# Nanobody recognition of a LysR family transcriptional regulator

The target was a LysR family transcriptional regulator from Eubacteriales.

Target sequence: MVKPMMTVDDVAEVLAYSKSHSYKIIERLNKELESKGYLTRPGMISRKYFYERTGLEMPPEEKGGTANEG

Starting nanobody, numbered sequentially and not by an antibody scheme: QVQLVESGGGLVQPGGSLRLSCAASGSISSSELVGWYRQAPGKQRELVAHIFRGGLTIYADSVKGRFTISRDNAKNTVYLQMNSLKPEDTAVYYCNERRRPSGSSSYRVSNAEESWGQGTQVTVSS

Computed backbone of the complex, before any changes:
């Protein structure tokens, strides 16, 4: 089952970043989501939002787990 | 792979500004991640700034609020605007880009194609 949220370790694995830089990405994205009225959780980021904002192509095995359908 | 050529480095006084440019030999619109790293003598190379294809930007804490990364896909160029420069910003600055290999359906760092420039020296000294 693909989780709708990514952890710091998930982001670090995708980008080959340090945990510190990965946390900063999550923090930045969560601040954007908060400005749009969403509740967020430190150290975790919506998988859908992560790929939307980075513009990276989500791997096919991850696409089946979206939590936010309009 | 693309070829990357940095320019705009030089000697500047503390508090000054420089704008670095990174010209690519090919289209950077397909580059998933483009950015700047720097390396001071005797130190490890460190991330300064990244800009993702989707527009997200990331900065090292030491430069946040002073440096701005941008990309101009029409000119195949990435910029780093450096304001309020400090002596600790003295380093060789490298442009870097990552992209997924031709034929891949997704970005994966384990097989991403990576290109580096030759570097441009920035020296902040009175």
């Amino acid at each position: 089952m693909v989780k709708p949220m990514m952890t710091v370790d998930d982001v670090a694995e995708v980008l080959a970043y340090s945990k510190s830089h990965s946390y900063k990405i999550i923090e930045r994205l969560n601040k954007e989501l908060e400005s749009k009225g969403y509740l967020t959780r430190p150290g975790m980021i919506s998988r859908k939002y992560f790929y939307e904002r980075t513009g990276l192509e989500m791997p096919p095995e991850e696409k089946g787990g979206t939590a936010n359908e309009g | 792979q693309v070829q990357l050529v940095e320019s705009g480095g030089g000697l500047v006084q503390p508090g000054g500004s420089l704008r670095l440019s990174c010209a690519a030999s090919g289209s950077i619109s397909s580059s998933e991640l483009v950015g700047w790293y720097r390396q001071a003598p005797g130190k490890q190379r460190e991330l300064v700034a990244h800009i993702f294809r989707g527009g997200l930007t990331i900065y090292a804490d030491s430069v946040k609020g002073r440096f701005t990364i941008s990309r101009d896909n029409a000119k195949n160029t990435v910029y780093l605007q450096m304001n309020s420069l400090k002596p600790e910003d003295t380093a060789v600055y490298y442009c870097n880009e990552r992209r997924r290999p031709s034929g891949s359906s997704s970005y994966r760092v384990s097989n991403a194609e990576e290109s580096w420039g030759q570097g441009t020296q920035v020296t902040v000294s009175s």

All structures and binding effects described here were predicted by computation, and none was measured.

## Around target H21 and L56

The first candidate, E32I+I58H, gave a large predicted gain over the starting binder. In CDR2, I58 had rested against target I25 alone. Histidine kept that contact, reached target Y17 and H21, and hydrogen-bonded to H21, so a ring with polar nitrogens appeared to suit this partly aromatic, partly polar surface. In CDR1, I32 lay against target L56 as the glutamate had, but offered it a hydrocarbon partner. Binder R100 also gained a salt bridge to target E57. Both changes were carried forward.

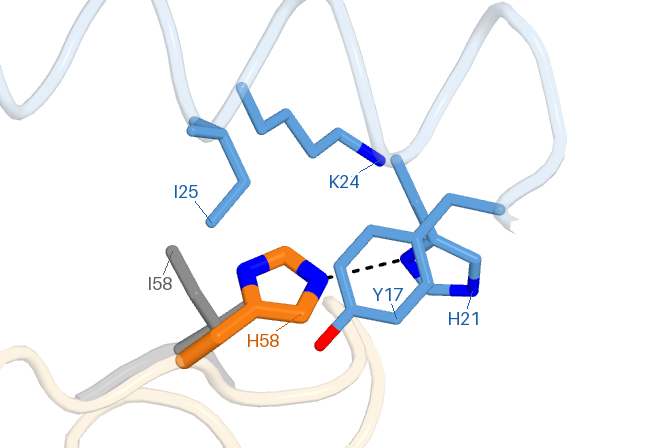
I58H beside target Y17, H21, K24 and I25, with the old side chain gray, the new one orange and target residues blue. Only one of the repeated predictions is pictured each time, with dashes for its possible hydrogen bonds; some don't hold up in repeat predictions, and the text doesn't count them.

With A112L in CDR3, computed binding went up, and the change was kept. Alanine had made no stable contact, whereas the longer leucine just grazed target L56. Binder S106 also gained a backbone hydrogen bond to target E57. So light a touch explained little, and the benefit may have come through the shape of the loop.

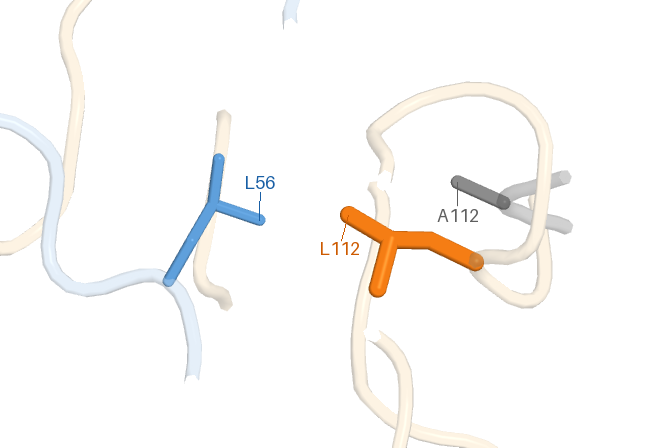
A112L near target L56.

The reversion H58I underperformed the best design so far in silico. Isoleucine still met target I25 but gave up Y17 and H21, including the hydrogen bond. Made alone, this change showed that H58 had value of its own, and the histidine stayed.

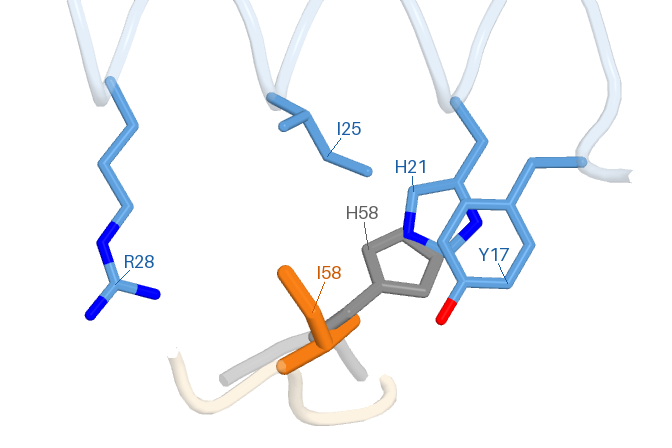
H58I with target Y17, H21, I25 and R28.

## Target Y17, R28 and the CDR3 flank

H50F+L112V produced a large predicted loss. Binder H50 had both leaned on target Y17 and hydrogen-bonded to it. Phenylalanine touched target Y17 and I25, but its ring had no polar atom to keep the bond. The shorter V112 fell out of reach of target L56. Either change could have been responsible, and neither was kept.

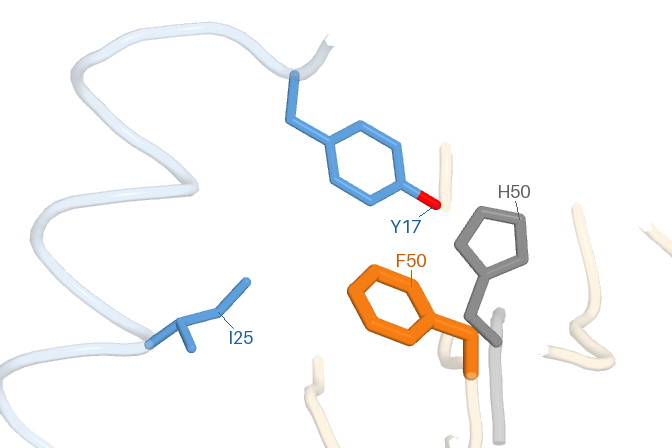
H50F with target Y17 and I25.

T57S+L112I was expected to reduce affinity sharply. Binder T57 had held target R28 through both backbone and side chain, while serine retained only the backbone bond. Threonine's methyl group may have helped to orient its hydroxyl. However, I112 also lost touch with target L56, so the cost of this rejected pair could not be assigned to one position.

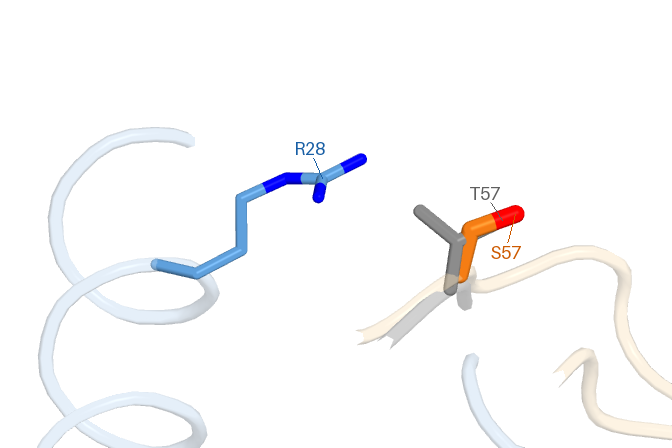
T57S beside target R28.

For H58S+V109Y, computed binding went down steeply. Serine made none of histidine's contacts with target Y17, H21 and I25. Binder V109 had paired its backbone with target V14 and rested on L15. The bulkier tyrosine instead lay against target V14, L56 and P59 and bonded to the E57 backbone. The binder shifted on the target, and its new contacts evidently did not make up for the old.

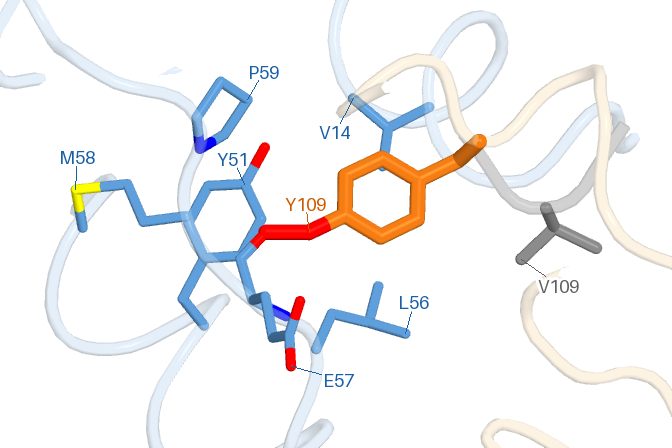
V109Y with target V14, Y51, L56, E57, M58 and P59, the old binder overlaid on the new pose.

The candidate H50L+T57A underperformed by a wide margin in silico. Leucine still touched target Y17 but could not hydrogen-bond to it, and alanine only brushed target R28, which threonine had bonded. Binder Y37 gained a hydrogen bond to target Y17 without rescuing the design. Removing polar groups from these sites was the likely cause, though their shares were unresolved.

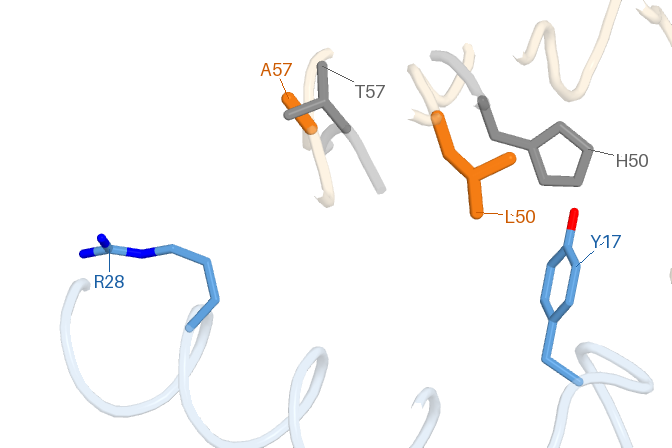
H50L+T57A with target Y17 and R28.

## Along the target stretch from R53 to P60

G55S+S106A left computed binding about level and was not adopted. Binder residue 55 only skimmed target R53, as either glycine or serine. A106 kept a faint contact with target E57 in place of a backbone hydrogen bond, suggesting that this bond mattered little.

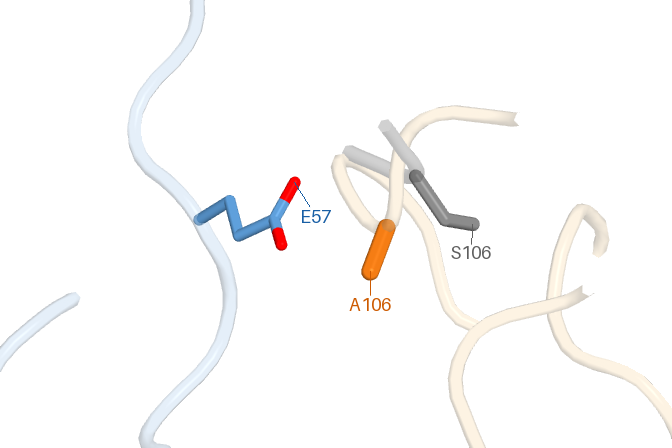
S106A near target E57.

A large predicted loss followed F52I. Like the phenylalanine, isoleucine sat against target L15 and T54, but the binder moved. Binder R53 and L56 lost their backbone pairing with target T54 and R53, respectively, and binder T57 lost a hydrogen bond to target R28. The broad, flat ring probably seated CDR2 in a way that a branched aliphatic group could not.

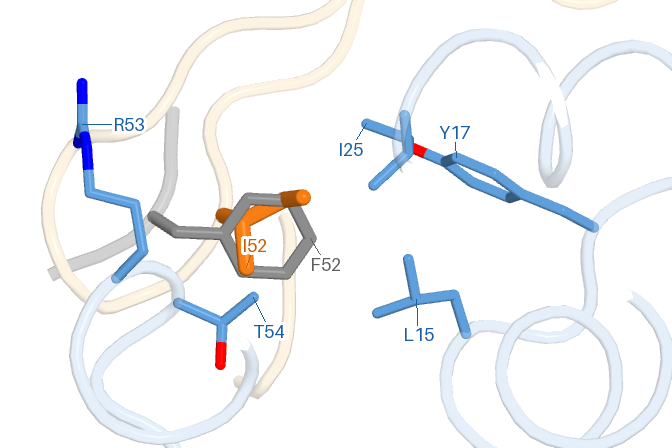
F52I among target L15, Y17, I25, R53 and T54.

Y107L in CDR3 was expected to reduce affinity. Tyrosine had spread across target E57, M58, P59 and P60, whereas leucine reached only P59. Aromatic rings stack well on proline, and the loss of that broad face was a plausible cause. Y107 was retained.

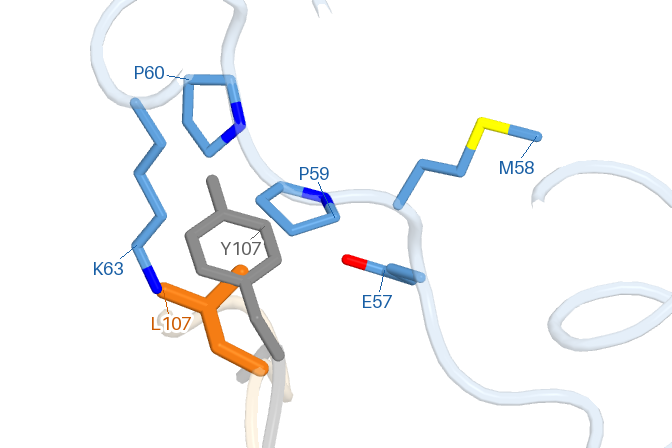
Y107L with target E57, M58, P59, P60 and K63.

Computed binding fell far with R53H+L112I. Binder R53 had hydrogen-bonded to the backbones of target T54 and G55, while histidine merely rested on G55. I112 met target A16 instead of L56, and the binder settled in a different position. Disturbed backbone pairing offered one explanation, but the change at 112 could also have contributed.

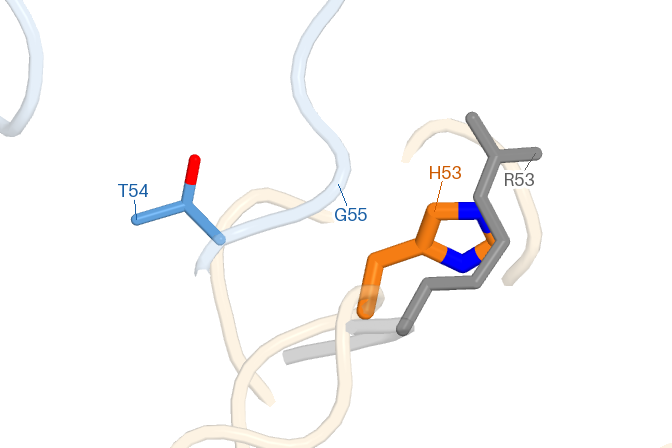
R53H beside target T54 and G55.

## CDR2 against the target helices

F52L+H58S strongly underperformed the best design so far in silico. Leucine stayed on target T54 but lost L15. Serine hydrogen-bonded to target H21, yet lacked histidine's packing against Y17, H21 and I25. Hydrophobicity at one site and a hydrogen bond at the other were apparently not enough without the rings.

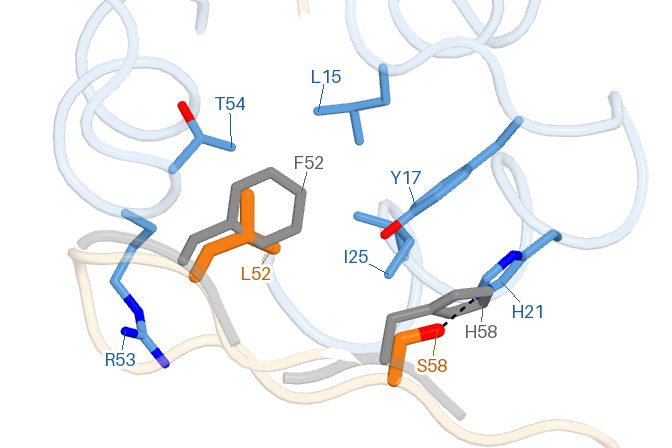
F52L+H58S with target L15, Y17, H21, I25, R53 and T54.

F52P brought a large predicted loss. No reliable binding arrangement emerged, so there was nothing to compare with phenylalanine's contacts at target L15 and T54. Proline removed the aromatic face and may also have distorted the CDR2 backbone.

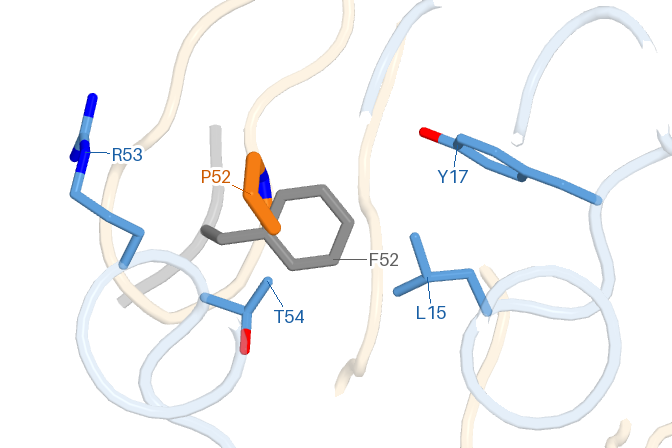
F52P with target L15, Y17, R53 and T54.

The pair L56W+S106F was expected to reduce affinity greatly. Binder L56 had nestled against target I25, L29 and R53 while pairing with the R53 backbone. Tryptophan kept those neighbours and added target R28, but lost the backbone bond, and nearby CDR2 contacts also gave way, perhaps through crowding. F106 lost serine's bond to target E57 and found no lasting partner, so tryptophan could not take sole blame.

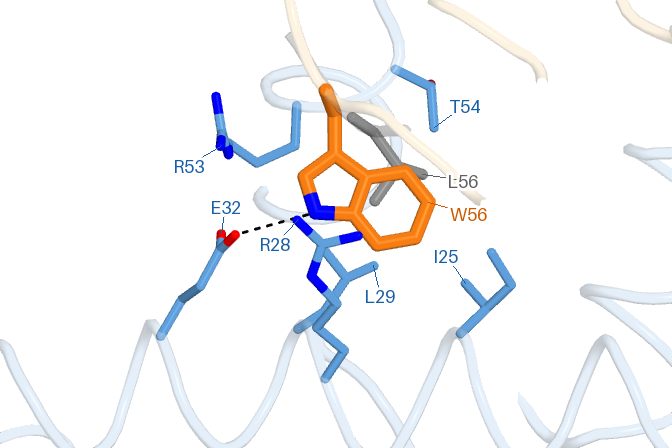
L56W among target I25, R28, L29, E32, R53 and T54.

## CDR1 and the interface margins

L33I+V34L outperformed the best design so far in silico, and both changes were carried forward. Neither CDR1 position held a stable target contact before or after, although binder framework residue L47 newly met target Y17. Direct contacts did not explain the result, which may have reflected repacking within the nanobody.

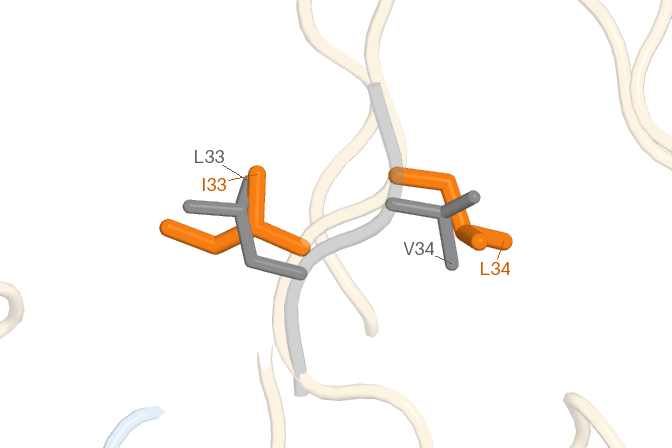
L33I+V34L, with no target residue near enough to be drawn.

S30G+R53S gave neither a predicted gain nor a loss and was set aside. Binder residue 30 remained without a stable target contact. S53 dropped arginine's bond to target G55 but, unlike the earlier histidine, preserved backbone pairing with target T54. The backbone therefore seemed more important here than the long, charged side chain.

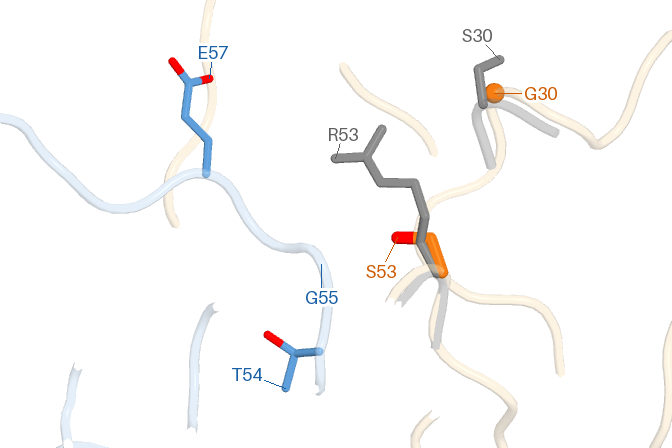
S30G+R53S with target T54, G55 and E57.

With R98Y+R108S, computed binding hardly moved, and the pair was not kept. Binder residue 98 had no stable target contact in either form. S108 exchanged arginine's salt bridge to target E13 for contact with V14, and the bridge from binder R100 to target E57 also disappeared. These charge pairs were either minor or offset by new packing, including binder V109 on target A16.

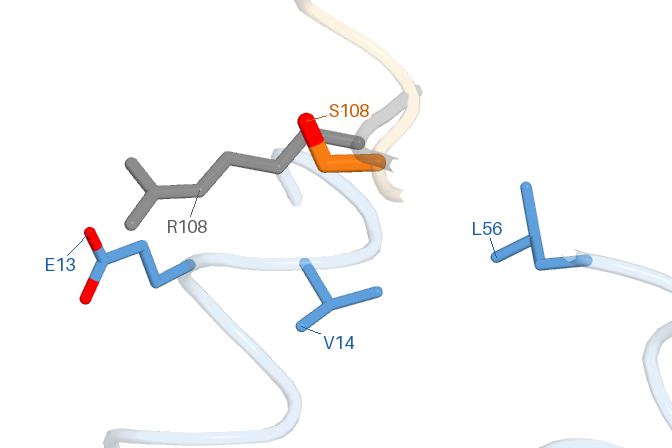
R108S with target E13, V14 and L56.

## The whole interface

The best design overall carried E32I+L33I+V34L+I58H+A112L and far outperformed the starting nanobody in silico.

Final sequence: QVQLVESGGGLVQPGGSLRLSCAASGSISSSIILGWYRQAPGKQRELVAHIFRGGLTHYADSVKGRFTISRDNAKNTVYLQMNSLKPEDTAVYYCNERRRPSGSSSYRVSNLEESWGQGTQVTVSS

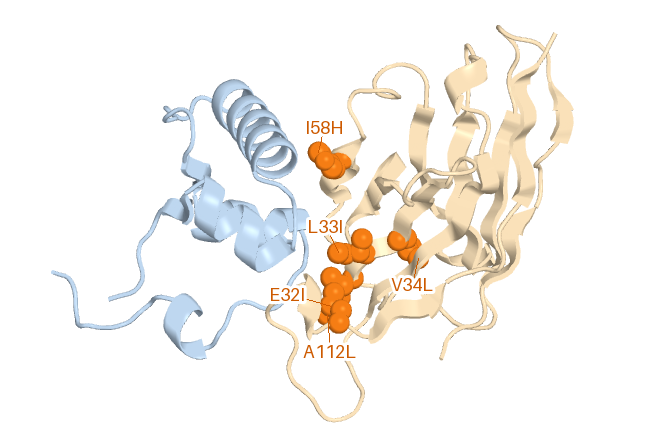
The final complex, with the target pale blue, the binder pale orange and side chains that differ from the start as orange spheres.

The predictions favored an interface carried by CDR2, with phenylalanine at binder position 52 against target L15 and T54, and histidine at 58 combining packing and hydrogen bonding around target Y17, H21 and I25. They also favored intact backbone pairing with target R53 and T54. Evidence from paired changes pointed, less firmly, to a hydrogen-bonding ring at binder position 50, a moderately sized hydrophobic residue at 56, and threonine at 57 for target R28.

In CDR3, the predictions preferred tyrosine at 107 across the target's proline-containing stretch, and leucine at 112. The binder's arginines at 53 and 108 appeared replaceable by serine. The changes to avoid were those that removed the rings at 52, 58 or 107, stripped hydrogen-bond partners from target Y17 and R28, or pulled CDR2 away from the target backbone.